# Substitutions in a nanobody against a DUF4224 domain-containing protein

The target is a DUF4224 domain-containing protein from Betaproteobacteria, and the binder is a nanobody.

Target sequence: MNPTLTASELEAITGYRTPSRQLQTLHDRGFTRAYRNRLGEVVLERPHYDAVCRGEYARTNQTRPTVNTTFLRRAA

Starting nanobody: QVQLVESGGGLVQPGRSLRLSCAASGYAFSILPLAWYRQAPGKQRELVASINPGGSTYYADSVKGRFTISRDNGKNTVYLQMNSLKPEDTAVYYCNVNFNDYWGQGTQVTVSS

The predicted pose of the binder on its target:
């Protein structure tokens, strides 16, 4: 089991290959512990990814309009 | 292009069961969180169930014990098994992939005597 997400996994969840865009997407979605290492690679720990996913769904058991706001950020 | 196709909805009597399916195309399914939402007439859309890549599940209190979410990564499909259906479960059910990124068009479930 890899302790951090692989490059292909990061591309799948963010939709980008570019590290700066990956990191921005992750931060916007509430993955606040994601960072770039000294090699410029995005690091996202798997326990952090799982915890944020788990927390976001549990907290959003309220209604969700079709166009609303990302789960990673509260509406404006 | 990502497409989500829901199926399995219909008209059923209270107490019966339905199984919804949502098949996805065009991306790595296994690392993505999956969910089912529903929206009843005149109400806001609500989360029904979710399943994380690691297999952890969440259920709304109103469906806990009756509904089961599962995933088949080999078929890129998420399922919702709905047992002991009640009239209050009547809604359009939506498949959701990767949180708010991808939504299906919805499948109608009607529970009526």
């Amino acid at each position: 089991m890899n302790p951090t997400l692989t490059a292909s996994e990061l591309e799948a969840i963010t939709g980008y290959r570019t590290p700066s865009r990956q990191l921005q997407t992750l931060h916007d979605r509430g993955f606040t512990r994601a960072y770039r290492n000294r090699l410029g690679e995005v690091v996202l720990e798997r326990p952090h990814y799982d915890a944020v996913c788990r927390g976001e769904y549990a907290r959003t058991n309220q209604t969700r309009p079709t166009v609303n706001t990302t789960f990673l950020r509260r509406a404006a | 292009q990502v497409q989500l196709v829901e199926s399995g909805g219909g008209l059923v009597q209270p107490g019966r069961s339905l199984r919804l399916s949502c098949a996805a195309s065009g991306y790595a399914f296994s690392i993505l969180p999956l969910a089912w939402y529903r929206q009843a007439p005149g109400k806001q859309r609500e989360l029904v169930a979710s399943i994380n890549p690691g297999g952890s599940t969440y259920y709304a209190d109103s469906v806990k014990g009756r509904f089961t979410i599962s995933r088949d990564n080999g078929k890129n499909t998420v399922y919702l098994q709905m047992n002991s259906l009640k009239p209050e479960d009547t809604a359009v059910y939506y498949c959701n992939v990767n949180f708010n990124d991808y939504w299906g068009q919805g499948t109608q479930v009607t529970v009526s005597s």

The structures and effects described here are computed, not measured; they are plausible predictions that no experiment has verified. Residues are numbered sequentially along each chain.

## Trial 1: Ala28→Arg with Phe99→Asn

The first template was the starting nanobody. Two substitutions were made together: Ala28→Arg in CDR1, which brought in a long, positively charged side chain, and Phe99→Asn in CDR3, which replaced an aromatic ring with a small polar amide. The model gave no dependable placement of the template on the target, so the earlier contacts of both residues were unknown.

The pair was predicted to weaken binding, and the template was kept. The variant had no reliable placement either, so the contacts do not explain the result, and the two effects cannot be separated.

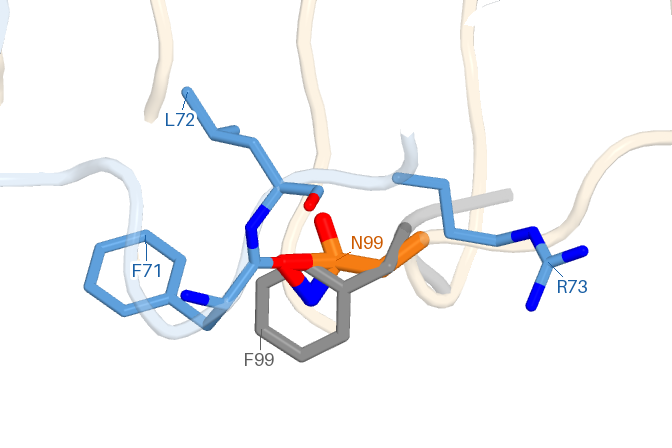
Close-up of Phe99→Asn, with the old binder laid onto the new pose: old side chain gray, new one orange, and target residues Phe71, Leu72 and Arg73 blue. Here and below, any dashes link polar atoms that lie close in one sampled model; some don't hold up in repeat predictions, and the text doesn't count them.

## Trial 2: Tyr58→Asp

Tyr58 lies in CDR2. Its substitution by aspartate removed a large aromatic side chain and introduced a negative charge. The template was still the starting nanobody, so the contacts of Tyr58 could not be assigned with any confidence.

Predicted binding was weaker, and the starting nanobody remained the template. No trustworthy pose emerged for Asp58, and the contacts offer no explanation.

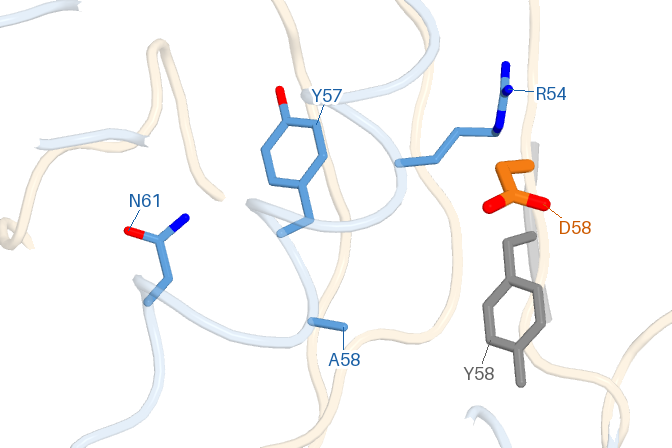
Close-up of Tyr58→Asp, with target residues Arg54, Tyr57, Ala58 and Asn61 drawn.

## Trial 3: Asn52→Val

Asn52, also in CDR2, was replaced by valine, exchanging a polar amide for a compact nonpolar side chain. What Asn52 had touched was again uncertain.

This substitution was predicted to stabilize the complex, and the variant became the new template. It was modelled with a clear pose in which Val52 rested against target residues Cys53, Arg54 and Tyr57. A likely reason is that a nonpolar side chain suits this contact, which includes the aromatic Tyr57, better than a polar amide does.

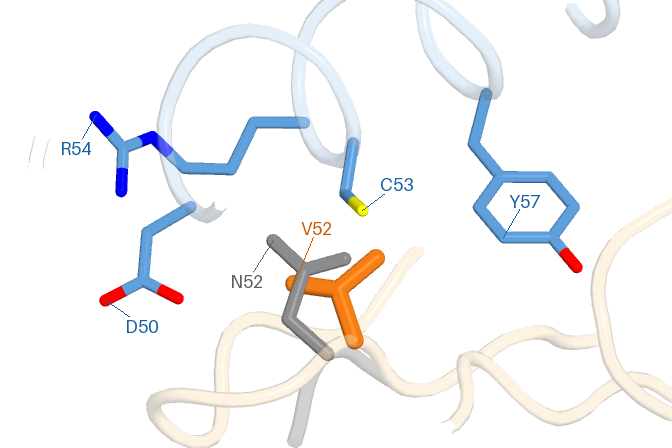
Close-up of Asn52→Val, with target residues Asp50, Cys53, Arg54 and Tyr57 drawn.

## Trial 4: Ile31→Leu

In the Val52 template, Ile31 of CDR1 made nonpolar contact with target residues Glu9, Ile13 and Tyr49, and its backbone hydrogen-bonded to Tyr49. The substitution to leucine kept the side chain nonpolar and the same size, changing only its branching.

The variant was predicted to bind much more weakly, and the template was unchanged. The model no longer placed the binder reliably. Since size and polarity were both preserved, neither accounts for the loss; side-chain shape may matter here, but the contacts do not show how.

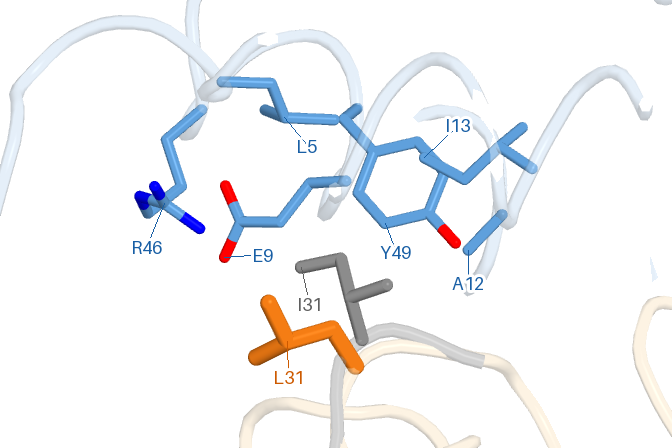
Close-up of Ile31→Leu, with the variant laid onto the earlier design's pose and target residues Leu5, Glu9, Ala12, Ile13, Arg46 and Tyr49 drawn.

## Trial 5: Ala35→Pro

Ala35, at the end of CDR1, sat against target Tyr57. Proline is larger, and its ring restricts the backbone.

The substitution was expected to reduce affinity, so Ala35 was retained. Pro35 still touched Tyr57, but the whole pose shifted. Binder Ser50 gained a side-chain hydrogen bond to the backbone of Tyr57, while Phe99 gained a backbone hydrogen bond to target Arg29 and contact with target Phe31. In exchange, binder Ile31 lost its contact with target Ile13, and binder Leu32 lost contact with Ala12 and Ile13. The new interactions probably did not make up for this lost nonpolar contact.

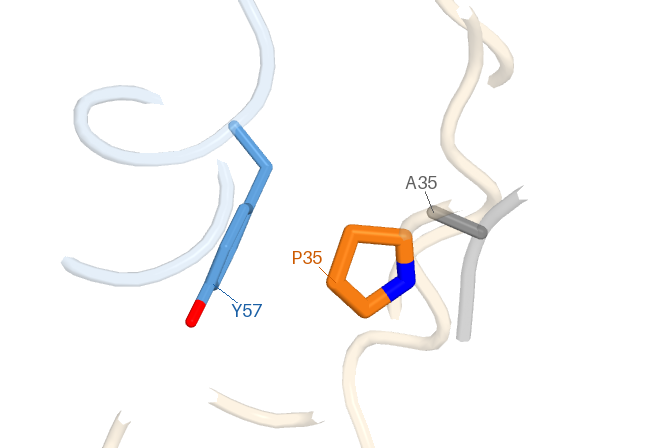
Close-up of Ala35→Pro, with target residue Tyr57 drawn.

## Trial 6: Ile31→Met

The template was still the Val52 variant, in which Ile31 touched target Glu9, Ile13 and Tyr49 and hydrogen-bonded to Tyr49 through its backbone. Methionine is also nonpolar, but longer and unbranched.

Predicted binding was weaker, and isoleucine stayed in place. No dependable pose was found for Met31. Nonpolar character alone therefore seems insufficient at this position, although the missing pose leaves the cause open.

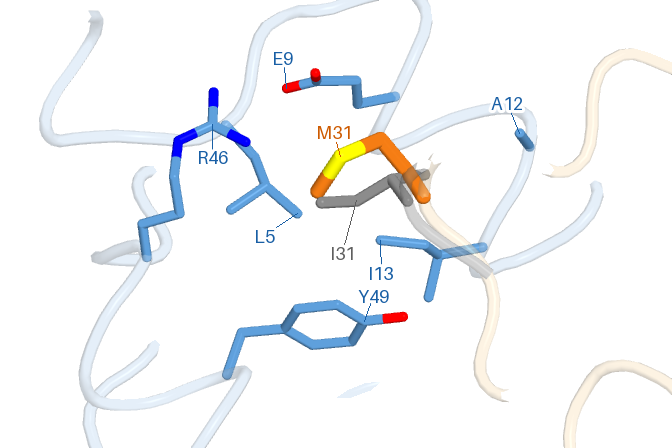
Close-up of Ile31→Met, with target residues Leu5, Glu9, Ala12, Ile13, Arg46 and Tyr49 drawn.

## Trial 7: Asn98→Lys

The side chain of Asn98, in CDR3, hydrogen-bonded to the backbone of target Ile13. Lysine is longer and carries a positive charge.

The change was predicted to destabilize the complex, and the template carried forward with Asn98 intact. The variant lacked a reliable pose. The longer, charged side chain was probably a poor replacement for the compact, neutral amide that had made the bond to Ile13.

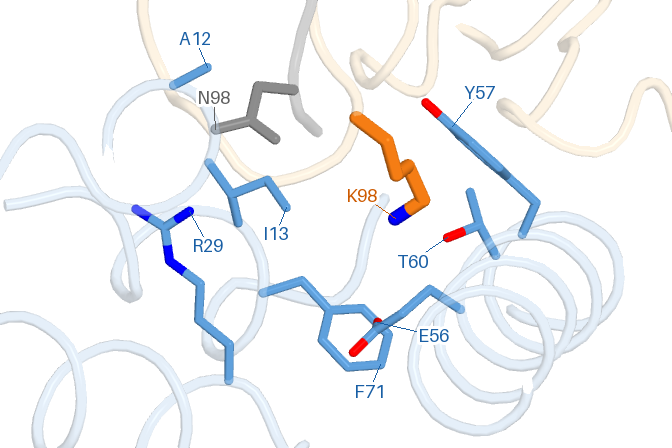
Close-up of Asn98→Lys, with the variant laid onto the earlier design's pose and target residues Ala12, Ile13, Arg29, Glu56, Tyr57, Thr60 and Phe71 drawn.

## Trial 8: Pro33→Met with Val52→Phe

Two residues were enlarged together. Pro33, in CDR1, lay against target Tyr57, and Val52 touched Cys53, Arg54 and Tyr57. Methionine and phenylalanine are both nonpolar but bulkier than the residues they replaced.

The double variant was predicted to bind far less tightly, and neither substitution was adopted. The modelled pose was no longer trustworthy. Excess bulk near Tyr57 is a possible reason, but this trial cannot assign the loss to one substitution or the other.

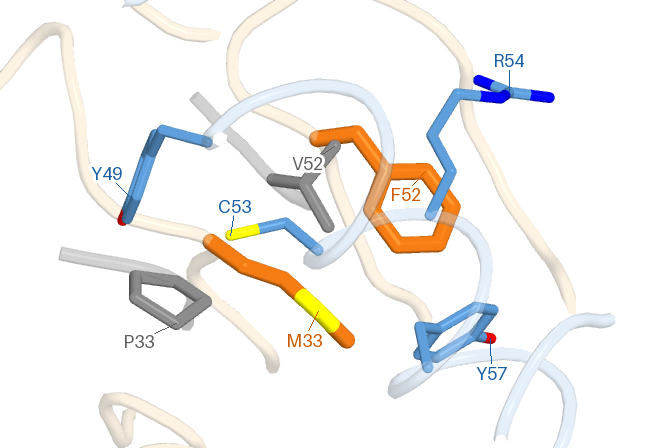
Close-up of Val52→Phe and Pro33→Met, with target residues Tyr49, Cys53, Arg54 and Tyr57 drawn.

## Trial 9: Asn96→Gln

Asn96, in CDR3, made only marginal contact with target Tyr57. Glutamine carries the same amide group on a side chain one carbon longer.

The substitution was expected to enhance affinity, and the Gln96 variant became the template. Gln96 formed a hydrogen bond to Tyr57, probably because of its extra length. The gain had a cost: binder Asn100 lost its side-chain hydrogen bond to the backbone of target Phe71 and its contact with Leu72.

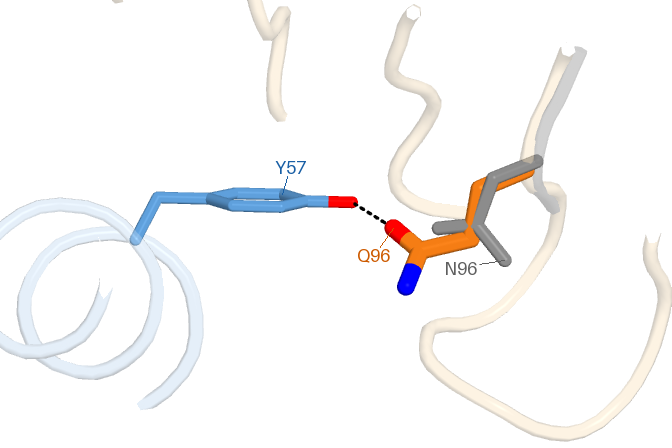
Close-up of Asn96→Gln, with target residue Tyr57 drawn.

## Trial 10: Ala35→Met with Ser56→Trp

Both substitutions introduced much larger side chains. In the Gln96 template, Ala35 touched target Tyr57, and Ser56, in CDR2, touched Arg54.

The pair was predicted to destabilize the complex severely, and the Gln96 variant remained the template. With no reliable pose for the double variant, the contacts cannot show which change did the harm. The added size may have been hard to accommodate.

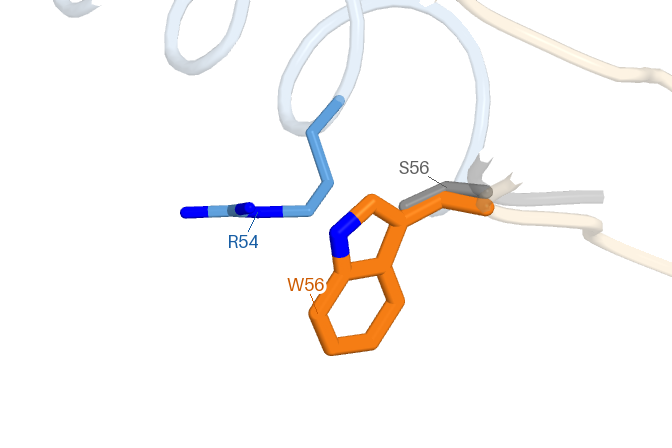
Close-up of Ser56→Trp, with target residue Arg54 drawn.

## Trial 11: Ile31→Leu in the Gln96 template

The leucine substitution was tested again, now in the Gln96 background. Ile31 had the same partners as before: side-chain contact with target Glu9, Ile13 and Tyr49, and a backbone hydrogen bond to Tyr49.

The variant was again predicted to bind more weakly, and the template was not replaced. This time the pose was clear, and Leu31 kept every one of those interactions. The recorded loss was next door, where binder Leu32 no longer touched target Ala12. That missing nonpolar contact may have contributed to the weaker prediction.

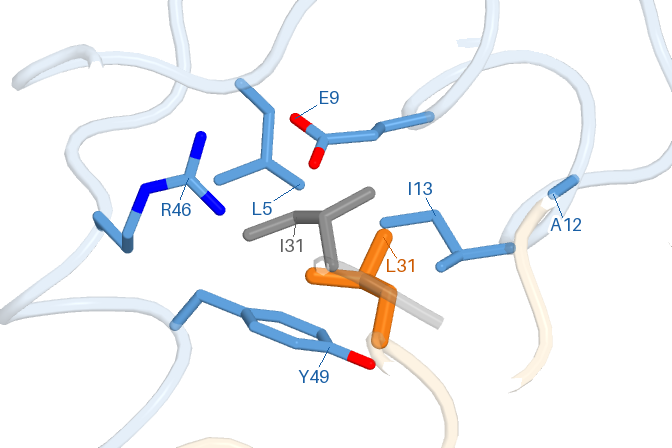
Close-up of Ile31→Leu, with target residues Leu5, Glu9, Ala12, Ile13, Arg46 and Tyr49 drawn.

## Trial 12: Phe99→Tyr

Phe99, in CDR3, rested against target Cys53, Glu56 and Tyr57. Tyrosine keeps the aromatic ring and adds a single hydroxyl group.

Predicted binding was much weaker, and Phe99 was kept. The model lost its dependable pose. The extra polar group was probably poorly tolerated in this contact, despite the preserved ring.

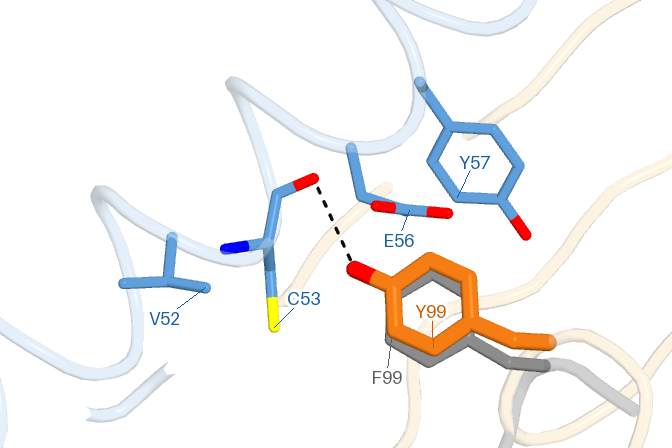
Close-up of Phe99→Tyr, with binder residue Val52 and target residues Cys53, Glu56 and Tyr57 drawn.

## Trial 13: Pro33→Val

In the Gln96 template, Pro33 touched target Cys53 as well as Tyr57. Valine is nonpolar and similar in size, but it lacks proline's ring.

A large loss of affinity was predicted, and proline was retained. The variant could not be placed reliably. Neither polarity nor size offers an obvious explanation, and the contacts do not supply one.

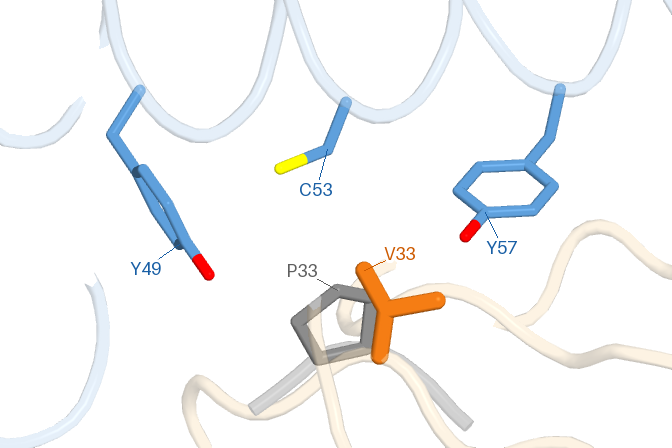
Close-up of Pro33→Val, with target residues Tyr49, Cys53 and Tyr57 drawn.

## Trial 14: Ser50→Ile with Tyr58→Lys

These two CDR2 substitutions were made together. Ser50 touched target Tyr57, whereas Tyr58 had no consistent partner on the target. The changes introduced a larger nonpolar side chain at position 50 and a positive charge at position 58.

The combination was predicted to weaken binding, leaving the Gln96 template in place. Ile50 still met Tyr57, and Lys58 came only marginally close to target Ala58 and Asn61. Binder Ser56 lost its contact with target Arg54, which may be part of the reason. The separate contributions remain unknown.

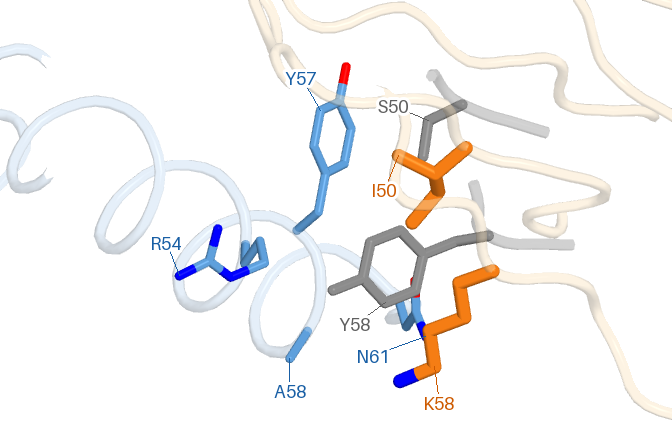
Close-up of Tyr58→Lys and Ser50→Ile, with target residues Arg54, Tyr57, Ala58 and Asn61 drawn.

## Trial 15: Gly54→Ser

Gly54, in CDR2, made slight contact with target Asp50. Serine added a small hydroxyl-bearing side chain.

The substitution was predicted to stabilize the complex, and the Ser54 variant became the template. Ser54 hydrogen-bonded to Asp50 through both its backbone and its side chain. The backbone of binder Leu34 also gained a hydrogen bond to Tyr57, although Gln96 lost its own bond to that residue. The likely benefit is a small polar group facing an acidic one.

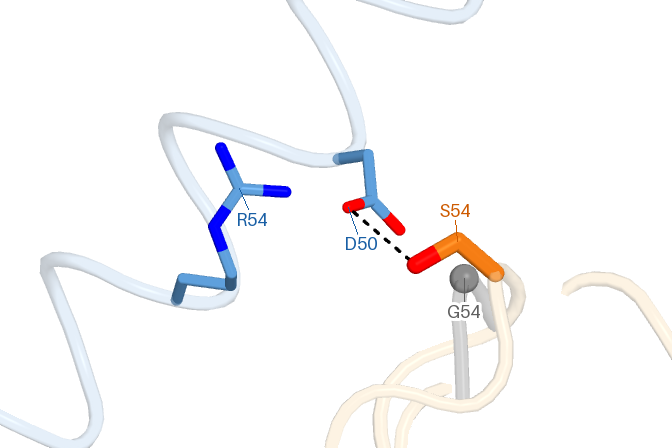
Close-up of Gly54→Ser, with target residues Asp50 and Arg54 drawn.

## Trial 16: Pro33→Lys

Pro33 still lay against target Cys53 and Tyr57 in the Ser54 template. Lysine replaced its compact nonpolar ring with a long, charged side chain.

The variant was predicted to bind far more weakly, so Pro33 was preserved. It had no reliable pose. Charge may be unwelcome in this contact, but it cannot be the whole explanation, because uncharged valine was also predicted to do badly here.

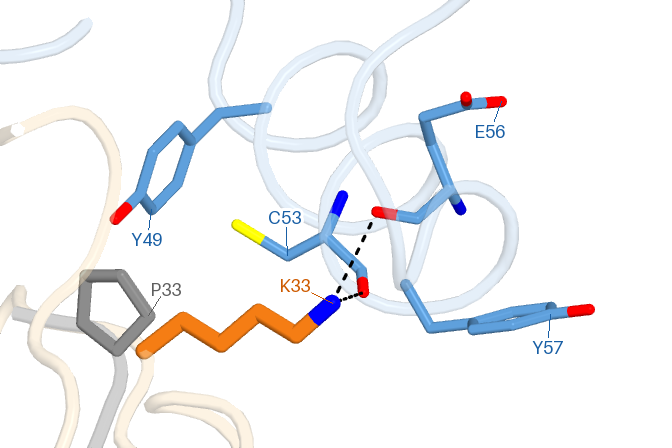
Close-up of Pro33→Lys, with target residues Tyr49, Cys53, Glu56 and Tyr57 drawn.

## Trial 17: Ala28→Glu with Tyr58→Ala

Ala28 made slight contact with target Ser8, Glu9 and Ala12. Tyr58, in the Ser54 template, touched target Asn61 and hydrogen-bonded to it. The two substitutions placed a negative charge at position 28 and removed most of the side chain at position 58.

Together they were predicted to make the complex bind more tightly, and the double variant became the best design. Glu28 hydrogen-bonded to Ser8 and made fuller contact with Ser8, Glu9 and Ala12, though its charge sat close to the like charge of Glu9. Ala58 had no lasting partner. The new interactions of Glu28 may have outweighed those lost with Tyr58, but the pair was not tested apart.

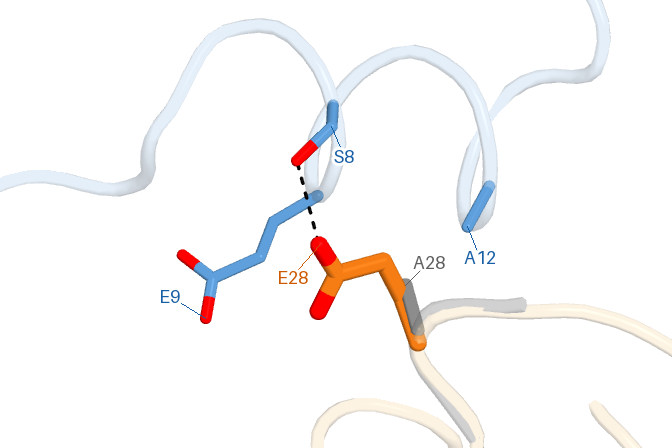
Close-up of Ala28→Glu, with target residues Ser8, Glu9 and Ala12 drawn.

## Final design

The best design carried Ala28→Glu, Asn52→Val, Gly54→Ser, Tyr58→Ala and Asn96→Gln. It was predicted to bind far more tightly than the starting nanobody, with a confidently modelled interface.

Final nanobody: QVQLVESGGGLVQPGRSLRLSCAASGYEFSILPLAWYRQAPGKQRELVASIVPSGSTAYADSVKGRFTISRDNGKNTVYLQMNSLKPEDTAVYYCQVNFNDYWGQGTQVTVSS

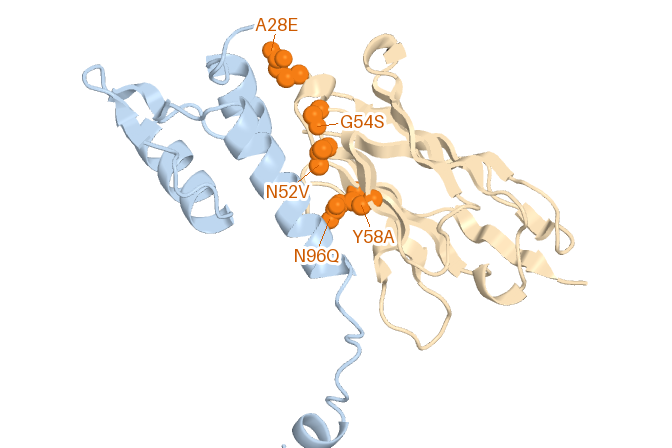
The whole final complex, with the target pale blue, the binder pale orange and the side chains that differ from the start shown as orange spheres.

## What this target favors in a binder

The predictions favor a largely nonpolar surface around target Tyr57, bordered by specific hydrogen bonds. Pro33, Ala35, Val52 and Phe99 all touch Tyr57. Position 52 favors a compact nonpolar side chain over asparagine. At position 99, phenylalanine is preferred to tyrosine. Every replacement tried at Pro33 was unfavorable, although methionine was tested only alongside another change. Ala35 is also best kept: proline was predicted to weaken binding, while the methionine result is confounded by its partner.

In CDR1, Ile31 and Leu32 supply nonpolar contact near target Ile13. Isoleucine is favored at position 31, since leucine and methionine both lowered predicted affinity.

Polar side chains appear to help where they have a definite partner. Ser54 pairs with Asp50, and Asn98 with the backbone of Ile13, where lysine was unfavorable. Glu28 reaches Ser8, but its benefit was never separated from Tyr58→Ala. Gln96 was favorable when introduced, yet its bond to Tyr57 did not persist, so its role in the final design is less certain. Binder Asp101 also forms a modelled salt bridge with target Arg29, though no substitution tested it.

The predictions advise against adding charge at positions 33 and 98, adding a polar group at position 99, or assuming that a similar nonpolar residue can replace Ile31 or Pro33. Large side chains at positions 35, 52 and 56 also warrant caution, but they were tested only in pairs, so their individual effects remain open.